# A nanobody against a bacterial DUF4160 domain-containing protein

The surface covered by this nanobody lay across short strands and adjoining loops of a bacterial DUF4160 domain-containing protein. It combined proline rings and aliphatic side chains with exposed backbone and several charged groups.

Target sequence: MPTIAWFYGIAIRMYFKDHPPPHFEATYGEHEANIAIATGEVIDGRLPRTAARLVKQWTLAHQSELHSNWERARANIPLERIAGLDAD

Starting nanobody sequence: QVQLVESGGGLVQPGGSLRLSCAASGFTFSDKALTWVRQAPGKGPEWIATIANQGYGYYADSTKGRFTISRDNAKNTLYLQMTSLKPEDTALYYCARDRVGYYYGINYKYRGPGTQVTVSS

In silico complex, binder last:
């Protein structure tokens, strides 16, 4: 699945034509969770506490870009990369 | 073995209410988001609501304001409170977990057999 961001060992991915609510997948090592774009909170799965905090911080900083990618994914249009928390 | 078993469906008049239950076993209930899906005859599945493992609910526009998703982690039970029911709400309602990307085709790795809701005057 397309990786749309990566920071601090956390990979952010979004599936095409996925069902609501608007969300993305975050993976850190062996951990994985689905994150709601609206809240930055874990919907399903688990992340270590520090990774969950970083993902929430990142989500809230990039909500418009994440909603744009959700709409692109539903329309089967290529996704755009989003800057990570450790942006260069 | 993961099991999800729905109950509480039935025949109800327009404007009526029902509360659906989904009994869960075979996994750590409190760690999982849970979802209600409905499927009317001749239609594809329709997402209704998802409750996050921390309890926050997300709803489809078609049922927003009329349906409430909730969970009781002590009883390993998911609920859907339905009010102001309309004939177009007639469907098989099932609970599901583990949203699946395109590898599995539709949406969920685990689902129950469903409970029929029929709204008819």
């Amino acid at each position: 699945m397309p990786t749309i961001a990566w920071f601090y060992g956390i990979a952010i991915r979004m599936y095409f034509k996925d069902h609501p609510p608007p969300h993305f997948e975050a993976t850190y090592g062996e951990h994985e969770a689905n994150i709601a774009i609206a809240t930055g909170e874990v919907i399903d799965g688990r992340l270590p506490r520090t990774a969950a905090r970083l993902v929430k911080q990142w989500t809230l900083a990039h909500q418009s870009e994440l909603h744009s990618n959700w709409e692109r994914a539903r329309a089967n249009i290529p996704l755009e990369r989003i800057a990570g928390l450790d942006a260069d | 073995q993961v099991q999800l078993v729905e109950s509480g469906g039935g025949l109800v008049q327009p404007g009526g209410s029902l509360r659906l239950s989904c009994a869960a076993s075979g996994f750590t209930f409190s760690d999982k988001a849970l979802t209600w899906v409905r499927q009317a005859p001749g239609k594809g599945p329709e997402w209704i609501a998802t409750i996050a493992n921390q309890g926050y609910g997300y709803y489809a526009d078609s049922t927003k304001g009329r349906f409430t998703i909730s969970r009781d982690n002590a009883k390993n039970t998911l609920y859907l409170q339905m009010t102001s029911l309309k004939p177009e709400d007639t469907a098989l309602y099932y609970c599901a977990r583990d949203r699946v990307g395109y590898y599995y085709g539709i949406n969920y790795k685990y689902r129950g057999p469903g409970t029929q809701v029929t709204v008819s005057s």

All structures and binding effects described here were computed, and none was measured. Each round compared a nanobody variant with the parent sequence, meaning the best design up to that point. Residues are numbered sequentially along each chain, without an antibody numbering scheme.

## 1. Ala33Asn

The binder's Ala33, in CDR1, rested against target Ile43 and Asp44 and made a backbone hydrogen bond to the latter. The Ala33Asn variant was predicted to bind less tightly than the parent sequence. It could not be placed reliably on the target, perhaps because the space around the alanine methyl was too small for an amide.

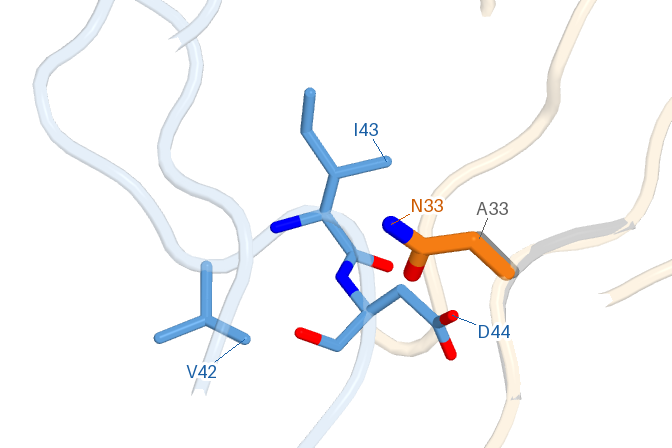
Ala33Asn is overlaid on the parent pose, with the old side chain gray, the new one orange and target Val42, Ile43 and Asp44 blue. Dashes in these pictures mark polar contacts in a single prediction; the text follows the consensus of the predictions, so the two can differ.

## 2. Gln54Trp

Gln54 of CDR2 only grazed target Glu41 and Val42. With Gln54Trp on the binder, predicted binding fell. No dependable pose emerged, and the glutamine's faint contacts did not explain the loss, although an indole may have been too bulky here.

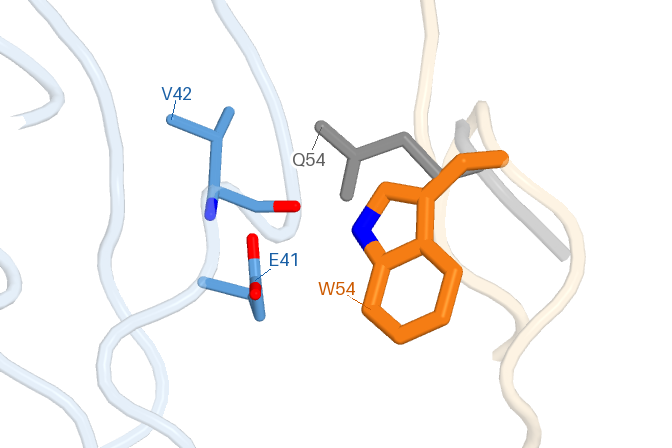
Gln54Trp is overlaid on the parent pose beside target Glu41 and Val42.

## 3. Tyr102Gly

Tyr102 of CDR3 lay against target Met1. Upon the Tyr102Gly mutation, the complex was predicted to form about as readily as before. Glycine merely skimmed target residues Tyr15 through Asp18, so the ring appeared dispensable. The parent sequence stayed unchanged.

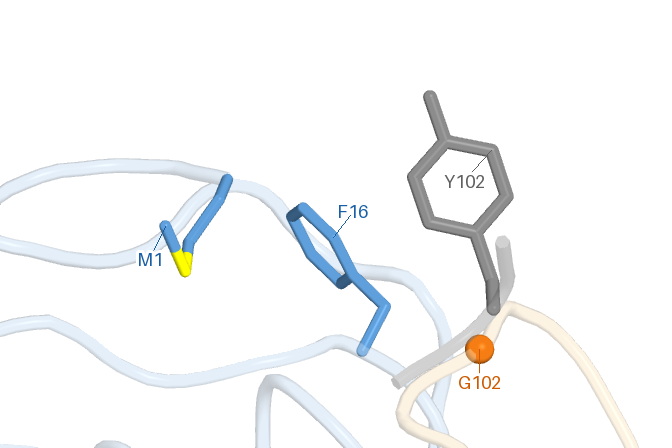
Tyr102Gly is shown with target Met1 and Phe16.

## 4. Asp31Thr+Ala33Asp

In CDR1, Asp31 formed a salt bridge with target Arg46, while Ala33 sat against target Ile43 and Asp44. The Asp31Thr+Ala33Asp variant was expected to bind more weakly than the parent sequence, and its placement was uncertain. Removing a charge pair and setting a carboxylate beside target Asp44 could each have contributed.

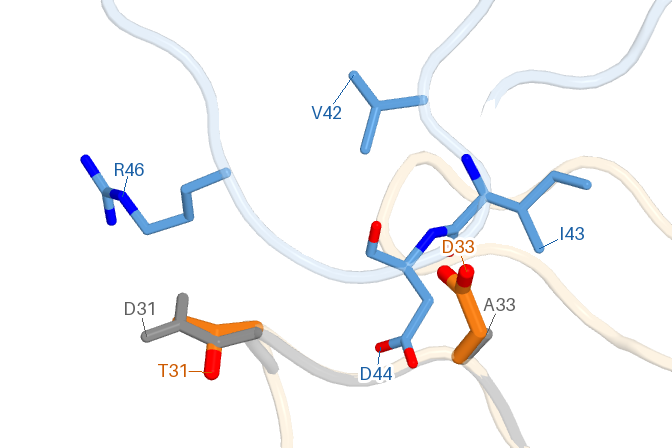
Asp31Thr+Ala33Asp is overlaid on the parent pose with target Val42, Ile43, Asp44 and Arg46.

## 5. Asn107Arg

Asn107 of CDR3 made only glancing contact with target His19. Asn107Arg left predicted binding level with the parent sequence and was not retained. Arginine touched the same histidine just as lightly, suggesting that its charge found no partner.

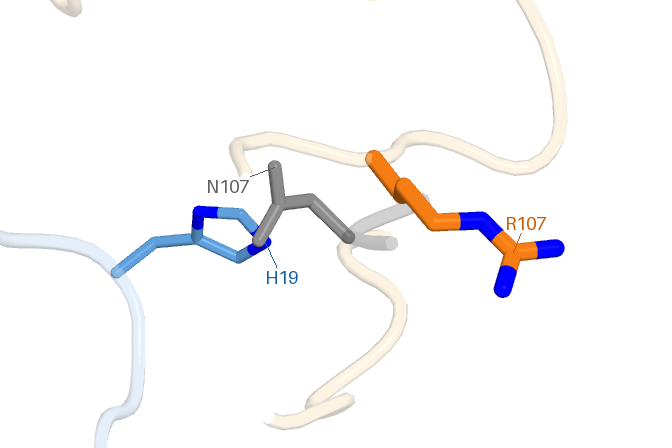
Asn107Arg is shown beside target His19.

## 6. Ala33Thr+Gln54Val

The binder's Ala33 fitted against target Ile43 and Asp44, and its Gln54 brushed target Glu41 and Val42. Upon Ala33Thr+Gln54Val, the modelled complex formed less readily, with no trustworthy pose. Branching close to the backbone may have crowded position 33, but the valine could also have been responsible.

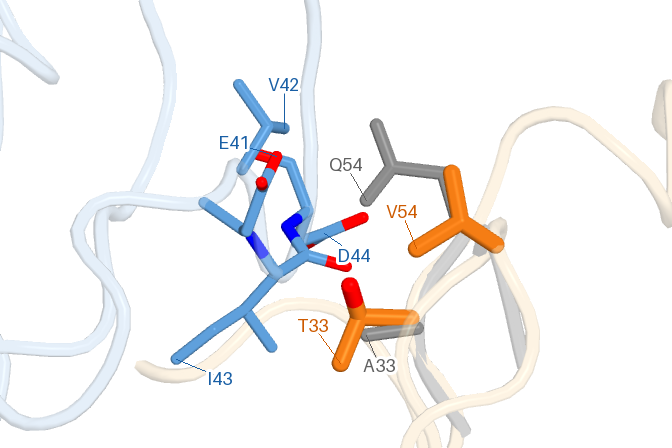
Ala33Thr+Gln54Val is overlaid on the parent pose with target Glu41, Val42, Ile43 and Asp44.

## 7. Ala33Asp+Ile106Thr

This round changed the binder's Ala33, next to target Ile43 and Asp44, and CDR3 Ile106, which scarcely reached target His19. The Ala33Asp+Ile106Thr variant was predicted to hold the target less tightly than the parent sequence. Its binding geometry was unresolved. Crowding and repulsion from target Asp44 were plausible costs of the aspartate, though its effect was not isolated.

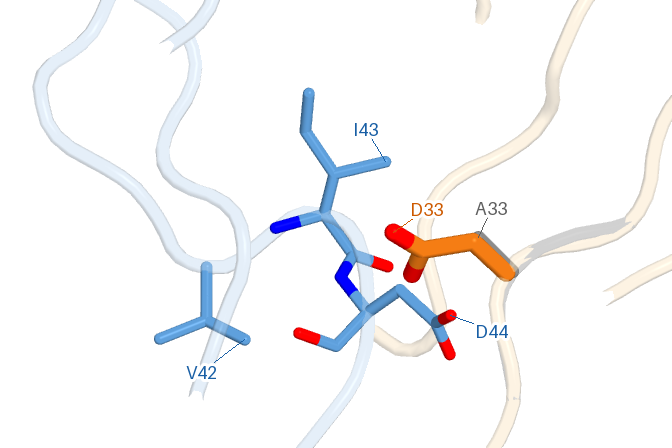
Ala33Asp is overlaid on the parent pose near target Val42, Ile43 and Asp44.

## 8. Tyr56Thr

Tyr56 of CDR2 leaned on target Thr39. With Tyr56Thr on the binder, predicted binding rose, and the variant became the parent sequence.

Threonine formed a hydrogen bond with target Glu41, and the binder's Thr50 gained contact with target Pro21. A hydroxyl held near the backbone probably suited the neighbouring carboxylate better than a long aromatic side chain did, and may have let CDR2 settle closer.

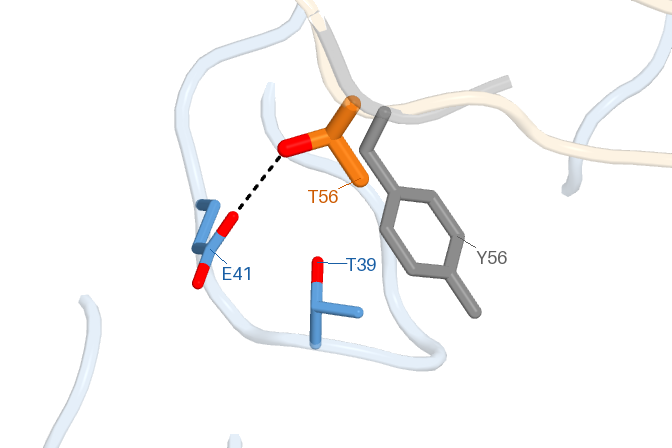
Tyr56Thr is shown with target Thr39 and Glu41.

## 9. Ala33Lys+Gln54Phe

In the new parent sequence, Ala33 still met target Ile43 and Asp44, while Gln54 hydrogen-bonded to the backbone of target Val42. Upon Ala33Lys+Gln54Phe, the complex was predicted to form less readily.

Lysine hydrogen-bonded to target Asn34 and met target Asp44 through packing and a backbone hydrogen bond, whereas phenylalanine hardly touched target Val42. The binder shifted, gaining CDR1 contacts that included a salt bridge from its Lys32 to target Asp44. However, its Trp47 and Thr50 left target Pro21, and its Tyr58 left target Ala36. The new contacts apparently did not repay the lost packing.

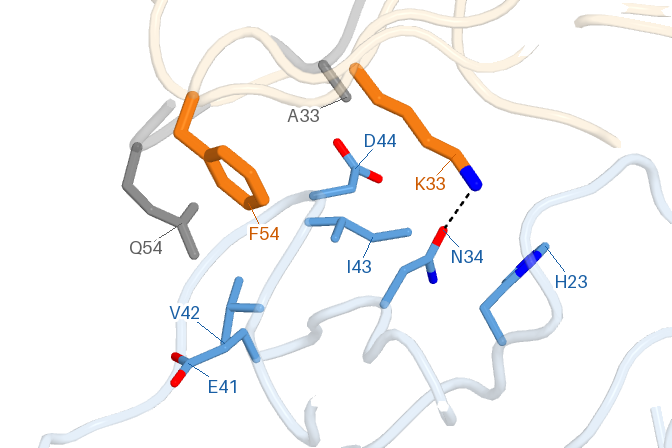
Ala33Lys+Gln54Phe is shown with target His23, Asn34 and Glu41 through Asp44.

## 10. Tyr58Ile+Ile106Leu

Tyr58 of CDR2 covered target Pro21, Ala36 and Thr39 and hydrogen-bonded to the last. The binder's Ile106 made a backbone hydrogen bond to target His19. The Tyr58Ile+Ile106Leu variant was predicted to bind far less tightly than the parent sequence, and it found no convincing pose. The tyrosine was the likelier loss, since isoleucine offers neither a broad ring nor a hydroxyl.

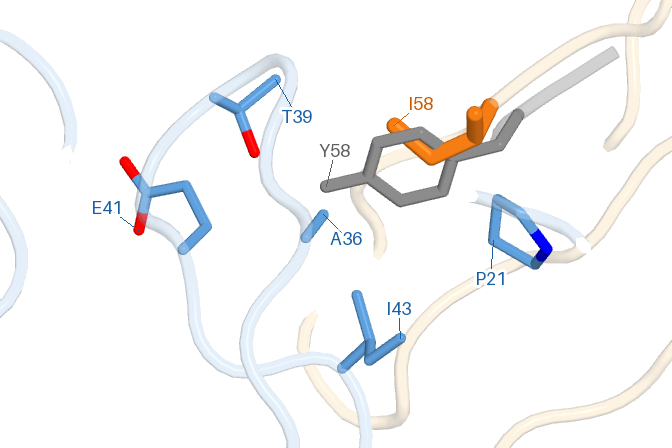
Tyr58Ile is shown with target Pro21, Ala36, Thr39, Glu41 and Ile43.

## 11. Val100Arg+Ile106Leu

In CDR3, Val100 had no persistent contact with the target, while Ile106 held its backbone hydrogen bond to target His19. Val100Arg+Ile106Leu raised computed binding above that of the parent sequence, and both mutations were carried forward.

Arginine formed a salt bridge with target Glu32, leucine lightly touched target His19 and Pro20, and the binder's Tyr103 gained packing against that histidine. A long cationic side chain reaching an acidic patch was a plausible explanation, although neither mutation was tested alone. The leucine's presence here also pointed to Tyr58Ile as the main liability in round 10.

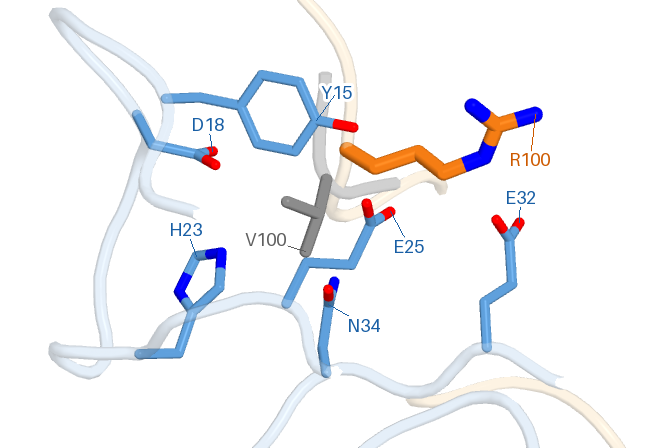
Val100Arg is shown with target Tyr15, Asp18, His23, Glu25, Glu32 and Asn34.

## 12. Tyr102Ser+Tyr103Asn

The binder's Tyr102 now lacked a stable partner, while its Tyr103 lay against target Asp18 and His19. Upon Tyr102Ser+Tyr103Asn, the complex was predicted to form more readily, and this variant became the parent sequence.

Serine only grazed target Tyr15, as asparagine did target Phe16. Elsewhere in CDR3, Asp98 gained a hydrogen bond to target His19 and Arg100 settled against target Asn34. The benefit therefore seemed indirect, with smaller side chains perhaps allowing their neighbours to seat better.

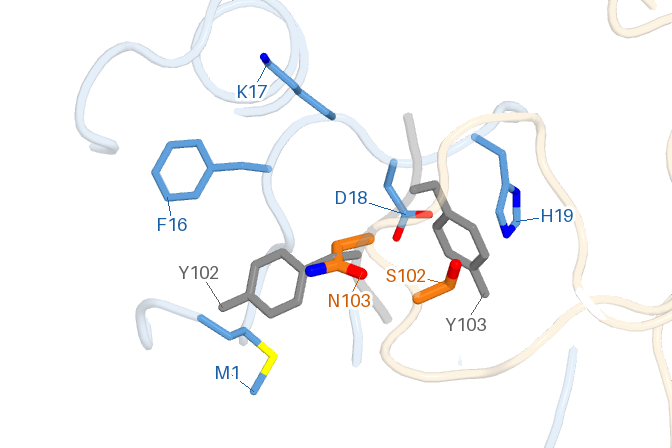
Tyr102Ser+Tyr103Asn is shown with target Met1 and Phe16 through His19.

## 13. Asp98Gly+Gly101Asn

The binder's Asp98 both packed against and hydrogen-bonded to target His19, and its Gly101 skimmed target Tyr15. With Asp98Gly+Gly101Asn, predicted binding was essentially flat, so the parent sequence stood. Gly98 hardly reached the histidine and Asn101 made no lasting contact. New packing between binder Leu106 and target Pro20 may have offset the lost bond.

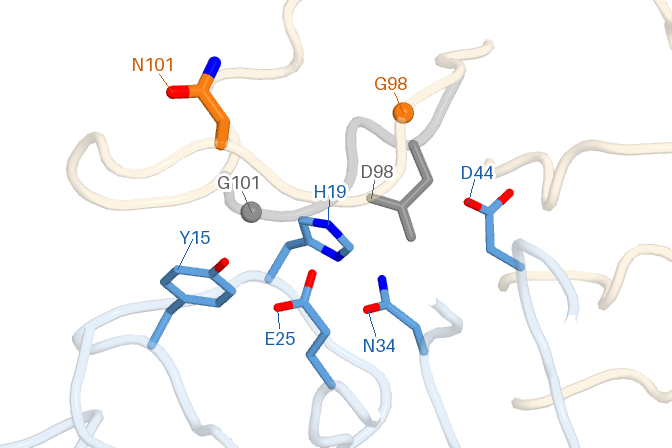
Asp98Gly+Gly101Asn is shown with target Tyr15, His19, Glu25, Asn34 and Asp44.

## 14. Gly101Glu

The binder's Gly101, at the fringe of target Tyr15, was next changed alone. Upon Gly101Glu, the modelled complex formed about as readily, and the mutation was not kept. Glutamate had no consistent partner on the target, suggesting that a side chain was tolerated here if it stayed clear of the interface.

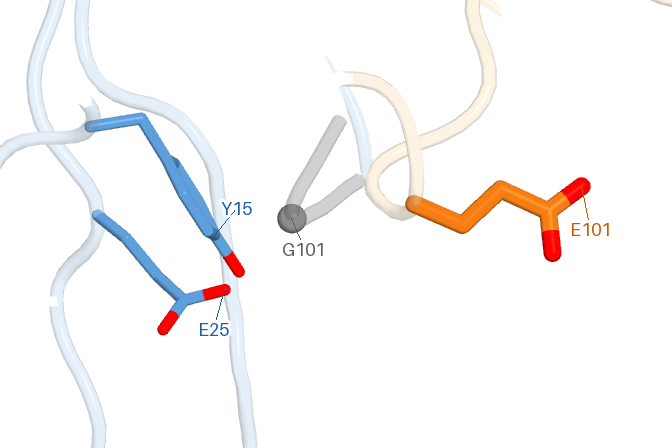
Gly101Glu is shown with target Tyr15 and Glu25.

## 15. Asp31Glu+Tyr58Val

The binder's Asp31 paired with target Arg46, while its Tyr58 spanned target Pro21, Ala36, Thr39 and Ile43, still hydrogen-bonded to the threonine. The Asp31Glu+Tyr58Val variant was predicted to bind much more weakly than the parent sequence and could not be positioned with confidence. Because glutamate preserved the charge, suspicion again fell on loss of the tyrosine, though the two effects were not separated.

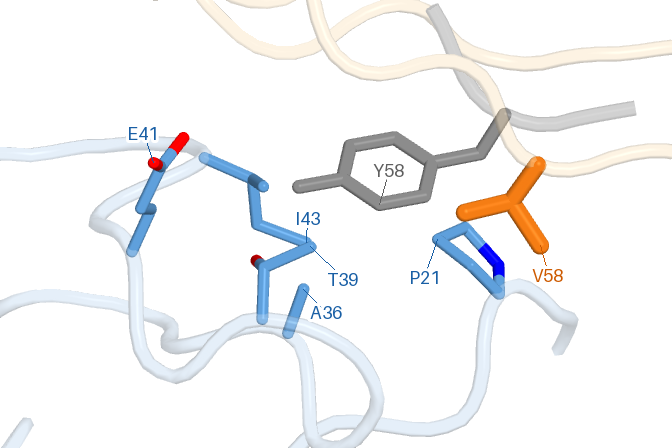
Tyr58Val is shown with target Pro21, Ala36, Thr39, Glu41 and Ile43.

## 16. Gly101Tyr

Gly101 of CDR3 still lay just within reach of target Tyr15. With Gly101Tyr on the binder, predicted binding went down. The new ring packed against that tyrosine, but binder Arg100 lost its contact with target Asn34 and a salt bridge to target Asp44. Since glutamate and asparagine had been tolerated, the likely problem was a bulky ring engaging the target and displacing the loop.

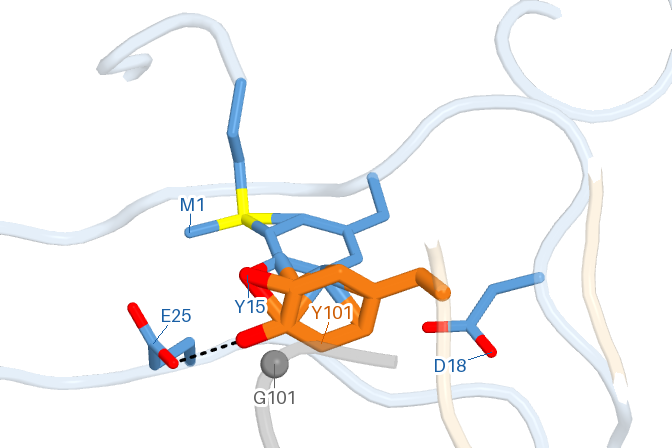
Gly101Tyr is shown with target Met1, Tyr15, Asp18 and Glu25, with the parent binder overlaid on the variant's pose.

## 17. Thr56Leu+Tyr108Arg

The binder's Thr56 hydrogen-bonded to target Glu41, and Tyr108 of CDR3 rested on target His19. Upon Thr56Leu+Tyr108Arg, the complex was predicted to form far less readily.

Leucine lay against target Thr39, as the original tyrosine had, without the hydrogen bond. Arg108 found no steady partner, and binder Arg100 lost its salt bridge to target Asp44. Losses in both loops probably contributed.

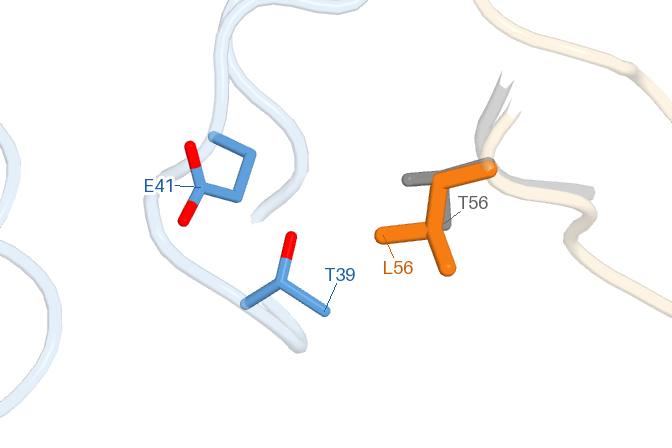
Thr56Leu is shown with target Thr39 and Glu41.

## What the target asked of a binder

The best design carried Tyr56Thr+Val100Arg+Tyr102Ser+Tyr103Asn+Ile106Leu. It ranked far above the start in predicted binding, and its interface was modelled with moderate confidence.

Final nanobody sequence: QVQLVESGGGLVQPGGSLRLSCAASGFTFSDKALTWVRQAPGKGPEWIATIANQGTGYYADSTKGRFTISRDNAKNTLYLQMTSLKPEDTALYYCARDRRGSNYGLNYKYRGPGTQVTVSS

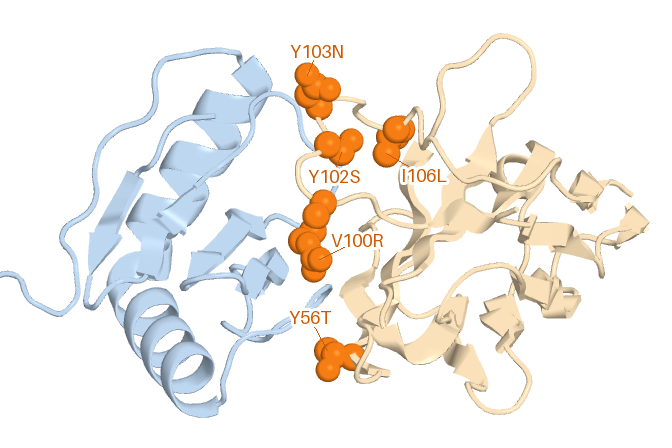
The final complex is shown with the target pale blue, the binder pale orange and side chains that differ from the start as orange spheres.

The predictions favored a packed core, with binder Tyr58 spanning target Pro21, Ala36, Thr39 and Ile43. The binder's Trp47 and Thr50 also met target Pro21, while its Ala52 and Asn53 engaged target Ile43 through packing and backbone hydrogen bonding, respectively. Beside target Asp44, every variant with something larger than alanine at binder position 33 fared worse.

Around this core, the predictions favored complementary polar groups on the binder: an acid at 31 for target Arg46, a short hydroxyl side chain at 56 for target Glu41, and arginine at 100 for target Glu32 and Asp44. In CDR3, they favored small polar residues at 102 and 103, with Tyr108 kept against target His19. They argued against aliphatic replacements for binder Tyr58, hydrophobic residues at 54, a bulky ring at 101, and new contacts gained at the expense of established packing.